The target is Kinase-associated protein B from Cohnella.

Target sequence: MSEAKETTDFVKVTYKTGDYVGEVMDRDDRRVLVKVLVVLQHPTQGDLHSTHDPDAVMFHERRALSYTEKVWVPAQTAQPYTGAIPEYRESLRTALSIEMERIDRLKRWSERCMVNLETLRKDYGM

Starting minibinder: SEAEALLESYLAREGEYVSPADPLIDFLYIVVNNPRLGRQAREAVRLAQREYDRLAREDPYFSREDQDEIRQYIRYLRRQA

Predicted structure:
Amino acid sequence: MSEAKETTDFVKVTYKTGDYVGEVMDRDDRRVLVKVLVVLQHPTQGDLHSTHDPDAVMFHERRALSYTEKVWVPAQTAQPYTGAIPEYRESLRTALSIEMERIDRLKRWSERCMVNLETLRKDYGM
Amino acid sequence: SEAEALLESYLAREGEYVSPADPLIDFLYIVVNNPRLGRQAREAVRLAQREYDRLAREDPYFSREDQDEIRQYIRYLRRQA
């Protein structure tokens, strides 16, 4: 068995607000160069400086990193990964669906909050 | 110019960033959100486009996500100019 096998590094990393699995291509003490293989969590949308701000001046459309795209990530965000390596396009579809469901749940929750607050506004006489 | 000095201050700090595109992204965030600098939108676009083009030529790891983010900022600023 070749010791070269132990140098095949898979890591879970965060790039902006997205989470990925990738292969380590290079390292230094600050950064890891990662080749993207899997989307674990789709990036959140909008402005990263003002989380959940619907009125941000720029409401950015943010796509996931592409298959085999190589990017530098902070070394401290890279964690060894020993899990499955699913097909990229399947992982993207799943991550997108989960993110869409998450946002839909927040939307419905917010609508119910507003109904209650309107009732309370009347109760307070405001 | 004030916009040029601001961009240079972010670029001078590149060692604090992991991604080479992040200094430009931070500059654009400030320009878009600062009304005084918004009056310099045309200059900011020129500066941003020049740095974008340099990154595209020189950084093989200039991510599609960063490219998209910067292009969205530039498109917005062009509409303001």

All structures and binding outcomes here come from computed models of the complex, not from measurement.

The first step, V18W/S63H, comes out far behind the starting design in the prediction. Binder loop residue V18 rests against target W72, V73 and P74, and tryptophan gives up W72. In another binder loop, histidine trades the hydrogen bond from S63 to target Y15 for one to the W72 backbone. Binder Y17 and Y61 also lose contacts, suggesting that the added bulk displaces both loops. The start remains the baseline.

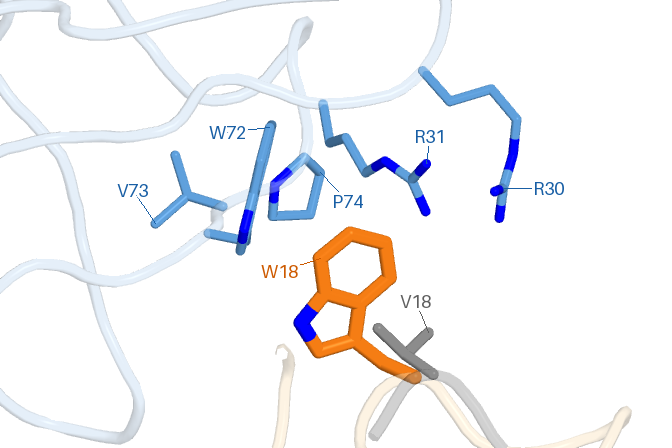
V18W near target R30, R31, W72, V73 and P74, with the old binder laid onto the new pose, the old side chain gray, the new orange and target residues blue. Each close-up shows one of several predicted models, with close polar atoms joined by dashes; the description keeps to bonds found in a majority of the models.

Y29W/N33L underperforms in silico. In the binder's second helix, tryptophan meets target H49 as tyrosine does, and position 33 only grazes target V57 either way. The contacts do not explain the decline.

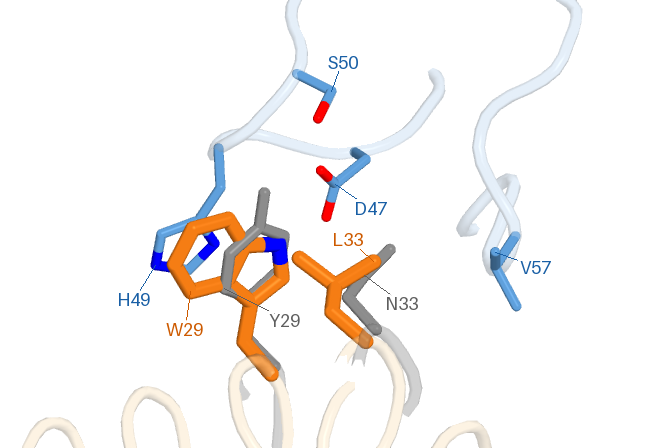
Y29W/N33L beside target D47, H49, S50 and V57.

Y61W/Q72R gives a poorer predicted binder. Tryptophan keeps the loop against target L33, K70 and W72, while arginine, in the fourth helix, preserves hydrogen bonds to target H60 and the E61 backbone. Binder S63 and E65 lose their packing against target Y15, though contacts form around target H49. Neither change can be blamed alone.

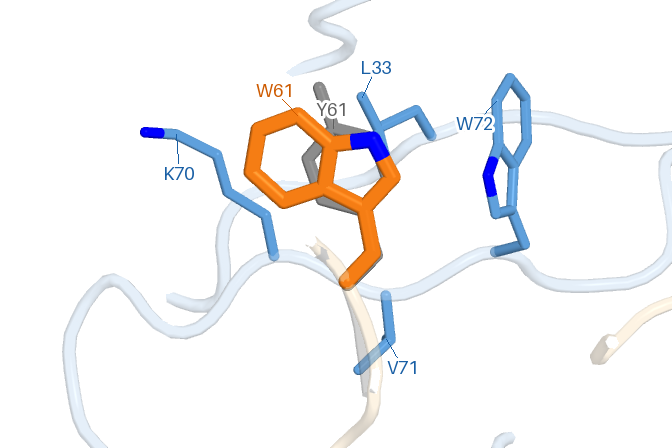
Y61W with target L33, K70, V71 and W72.

S19N/R64L comes out ahead in the prediction and becomes the baseline. Binder loop residue S19 has no consistent partner, whereas asparagine hydrogen-bonds to the backbone of target W72. In the fourth helix, leucine removes a positive charge from beside target R63 and lies against target E69, retaining the backbone bond to it. Either the new hydrogen bond or the relief of repulsion could account for the gain.

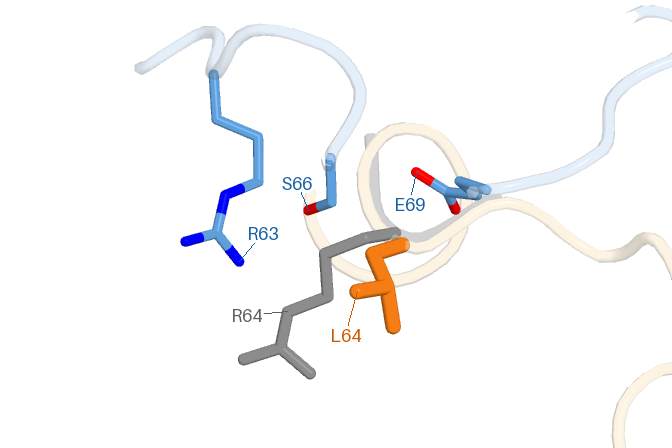
R64L among target R63, S66 and E69.

Y29K/Y61H is predicted to be damaging. Lysine stays against target H49 and adds a hydrogen bond to it, and histidine keeps the partners of binder Y61. Binder E69 loses its packing with target H60, but the contacts offer no clear cause.

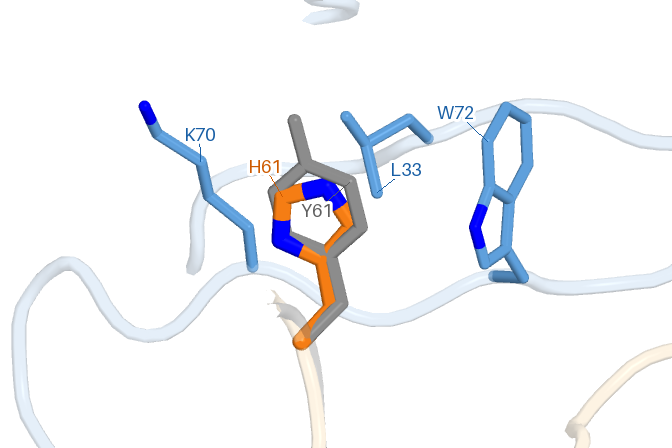
Y61H facing target L33, K70 and W72.

Y61N/Y73Q is predicted to be tolerated, and the baseline stands. Asparagine reaches target L33 and K70 but not W72, while glutamine in the fourth helix still meets target M58 and H60. Neither aromatic ring seems essential, although new contacts from binder Y29 to target D47 may offset some losses.

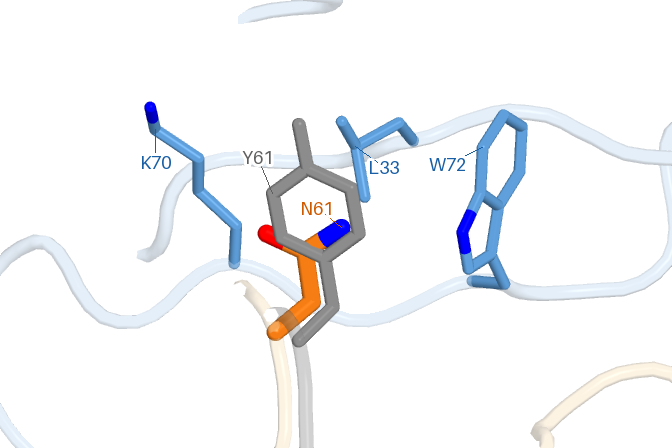
Y61N near target L33, K70 and W72.

Y76F performs on a par with the baseline in silico and is not kept. This fourth-helix position covers target V57 and M58 with or without its hydroxyl, as expected for a nonpolar contact.

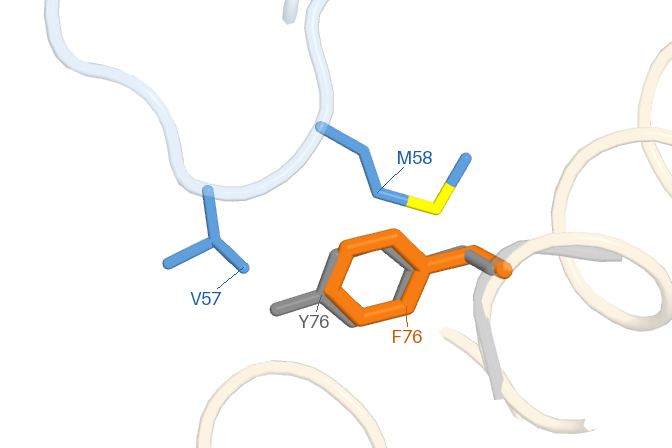
Y76F beside target V57 and M58.

G15Y/Y73T leaves predicted binding about the same and is set aside. The new tyrosine in the binder's first helix, like the glycine, scarcely reaches target R30. Threonine exchanges packing against target M58 and H60 for a hydrogen bond to H60, possibly an even trade.

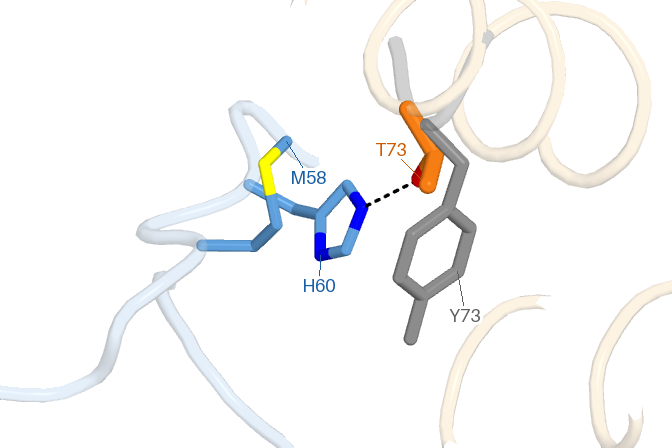
Y73T with target M58 and H60.

Y61F/S63Y makes a much poorer predicted binder. Phenylalanine loses target K70, and tyrosine replaces the serine's bond to target Y15 with contacts to target E69, V71 and the W72 backbone. Binder N19 loses its own bond to that backbone, and binder Y17 its bond to target R30. A large ring at 63 may make its contacts at the expense of others.

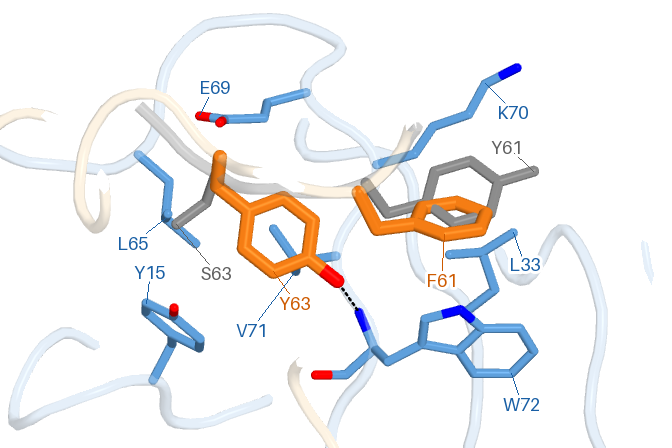
Y61F/S63Y amid target Y15, L33, L65, E69, K70, V71 and W72.

Y76R comes out level in the prediction, so tyrosine stays. Arginine holds on to target M58 but lets go of V57. Elsewhere, binder N19 switches its hydrogen bond from the target W72 backbone to target Y15, and binder Q72 gains one to target H60. A ring at 76 appears to be optional.

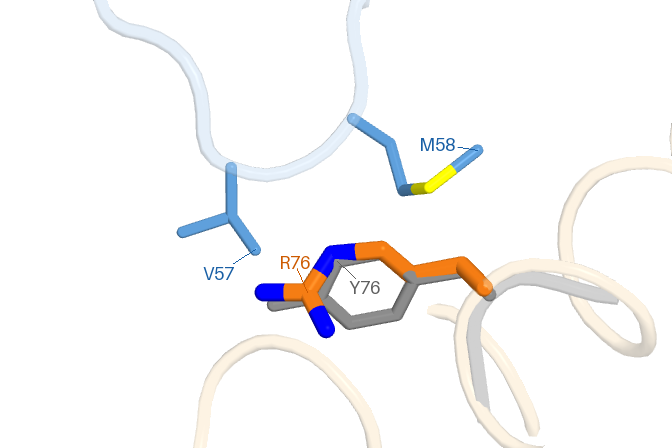
Y76R next to target V57 and M58.

Y61V/S63Y falls far behind in the prediction. Valine touches target L33 and K70 but misses W72. The tyrosine this time bonds to target Y15 and spreads across E69, K70 and V71, while binder L64 again loses its packing with target E69. Every large decline so far includes a ring at binder position 63, which suggests limited room there, though no variant isolates it.

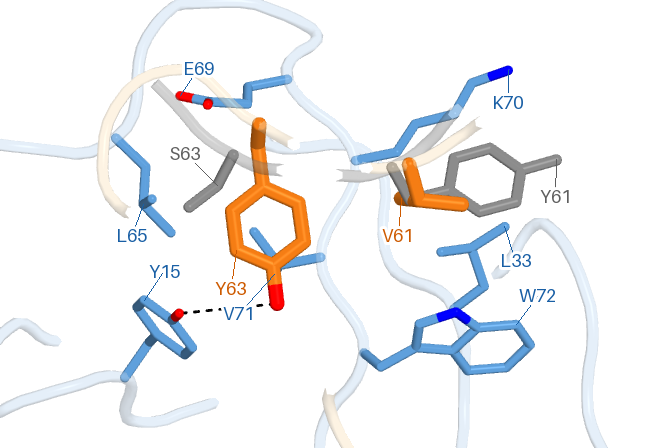
Y61V/S63Y amid target Y15, L33, L65, E69, K70, V71 and W72.

V18W/D66W underperforms the baseline in silico. Tryptophan at 18 leaves target W72 and V73 and leans on R30 instead. In the fourth helix, tryptophan at 66 keeps a hydrogen bond to target Y15 but cannot form the aspartate's salt bridge with target K16, which passes to binder E65. Binder Y61 also slips off target W72, and binder D68 comes close to the like charge of target E61. The lost packing around W72 is one plausible cause.

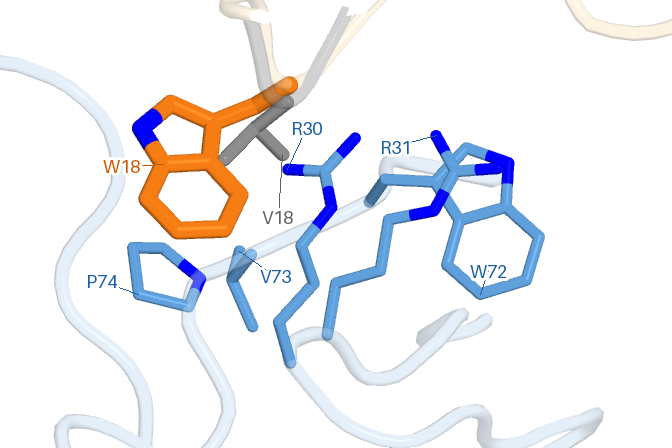
V18W with target R30, R31, W72, V73 and P74.

D66A is predicted to be advantageous and is carried forward in the new baseline. Alanine surrenders both the hydrogen bond to target Y15 and the salt bridge with target K16, merely brushing Y15. The neighbouring binder E65 takes up both interactions, and binder N19 settles against target W72, although binder S63 loses its bond to Y15. The two adjacent acids may have been competing for the same partners, with the longer glutamate better placed to serve them.

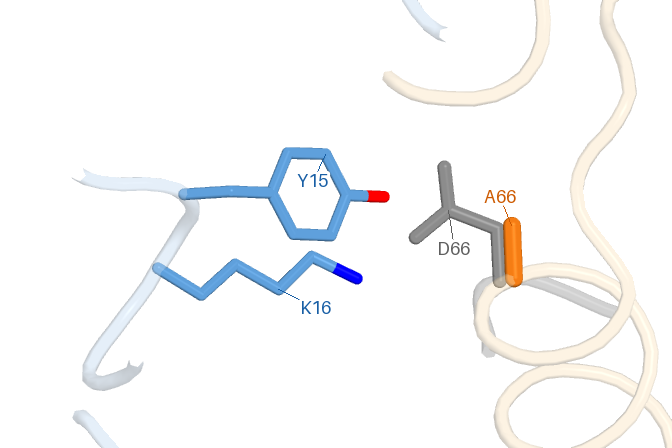
D66A beside target Y15 and K16.

V18P/L64R makes no appreciable difference to predicted binding and is not adopted. Proline retains the backbone bond to target R31 and still lies against W72 and P74, though no longer against R31 or V73. Arginine brings positive charge back near target R63 while keeping both contacts with target E69. Unless the proline compensates, that repulsion costs little, which hints that S19N mattered more in the earlier paired step.

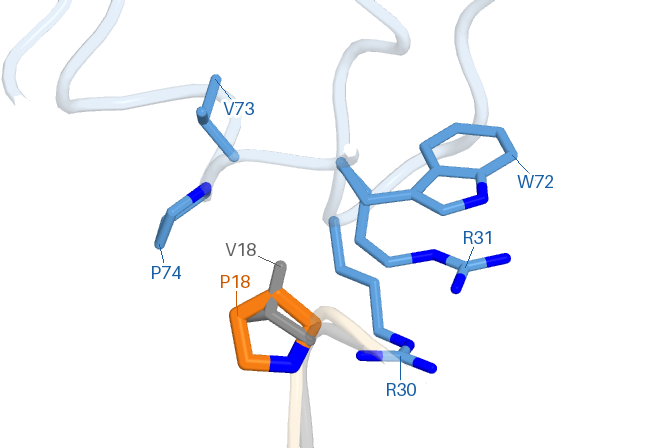
V18P among target R30, R31, W72, V73 and P74.

With V18N/Q72Y, the design comes out behind in the prediction. Asparagine adds a hydrogen bond to target R30 but loses V73, placing a polar group on a largely nonpolar patch. Tyrosine at 72 extends to target M58 and bonds to the backbone of target F59 in place of E61. Binder E69 loses its hold on target H60, and binder Y61 parts from target W72, so either change could contribute.

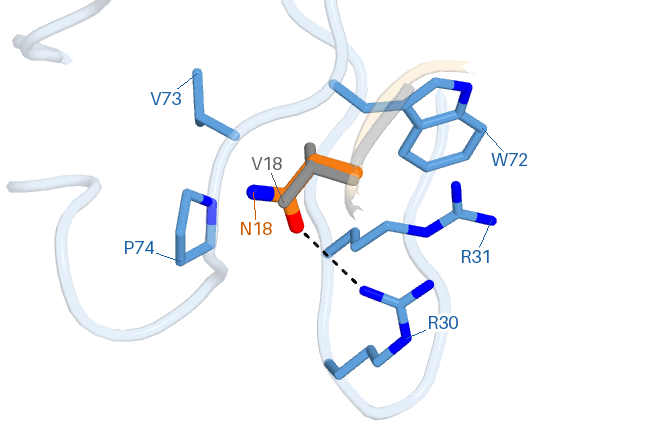
V18N near target R30, R31, W72, V73 and P74.

Q72Y alone also yields a poorer predicted binder. Glutamine rests on target H60 and E61 and hydrogen-bonds to the E61 backbone, whereas tyrosine covers M58 and H60 with no such bond. Binder E69 again loses its backbone bond to target H60. The ring's packing apparently does not repay two lost hydrogen bonds, and this change may explain the previous step's decline.

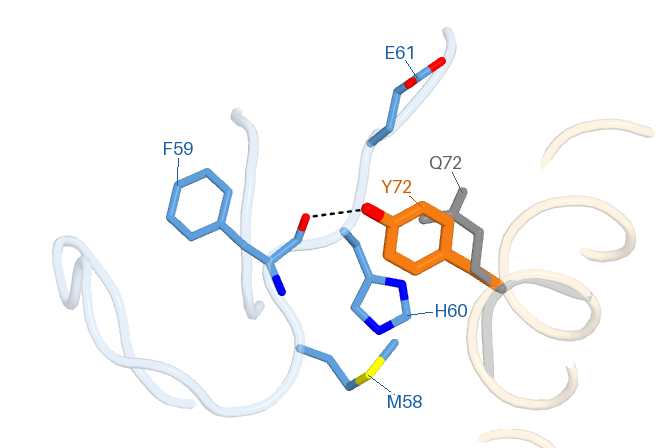
Q72Y along target M58, F59, H60 and E61.

Y17D is predicted to be tolerated, without displacing the baseline. This binder loop position engages target R30 through a backbone hydrogen bond both before and after, which probably explains why the side chain matters little. The new negative charge forms no salt bridge with the arginine.

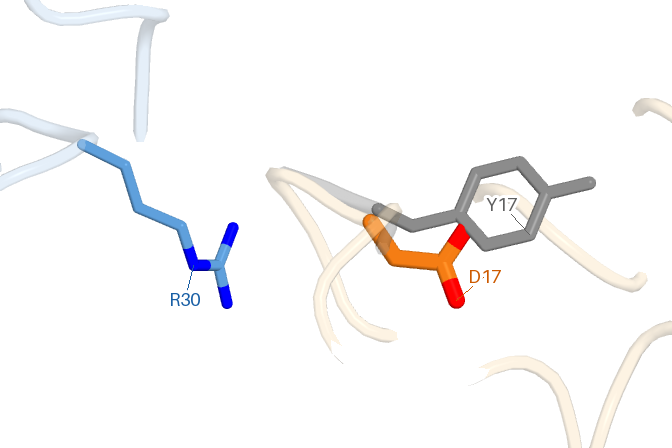
Y17D beside target R30.

Y61F on its own matches the baseline in silico, and tyrosine is retained. Phenylalanine meets the same target residues, L33, K70 and W72, so the hydroxyl seems dispensable. This points to S63Y as the likelier source of the large decline with Y61F/S63Y.

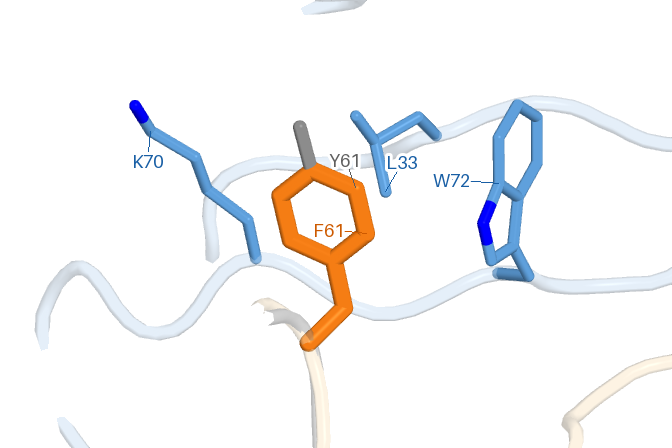
Y61F facing target L33, K70 and W72.

The best design overall carries S19N/R64L/D66A. It comes out far ahead of the start in the prediction, and its interface is modelled with confidence.

Final minibinder: SEAEALLESYLAREGEYVNPADPLIDFLYIVVNNPRLGRQAREAVRLAQREYDRLAREDPYFSLEAQDEIRQYIRYLRRQA

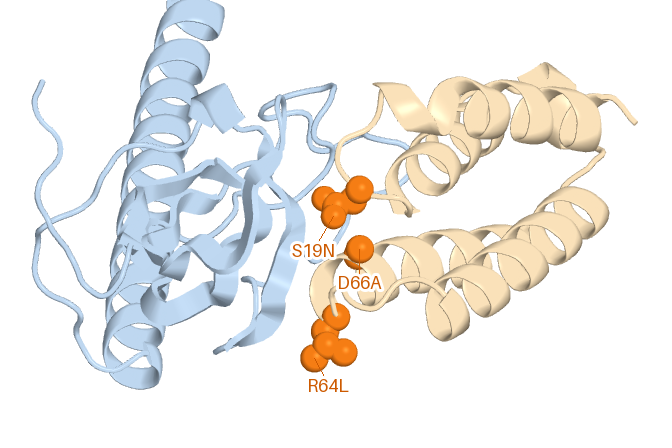
The final complex, with the target pale blue, the binder pale orange and the side chains of S19N/R64L/D66A as orange spheres.

The predictions favor a binder that holds the target strand around W72 with two loops and lays its fourth helix along target residues 57 to 63. In the loops, binder position 18 suits a compact nonpolar side chain, valine or proline, against target W72 and P74, and asparagine at 19 supplies a hydrogen bond to the W72 backbone. Tyrosine or phenylalanine at binder 61 covers target L33, K70 and W72, while binder 63 is best left as a small serine.

In the fourth helix, the predictions favor alanine at 66, with binder E65 engaging target Y15 and K16 and binder E69 pairing with target K16 and R62, although neither glutamate is itself varied. Glutamine suits binder 72, where it bonds to the target E61 backbone. Binder positions 17, 64, 73 and 76 make contacts but appear more permissive. The changes to avoid are tyrosine at 72 and, judging from paired changes only, tryptophan at 18 and above all an aromatic ring at 63.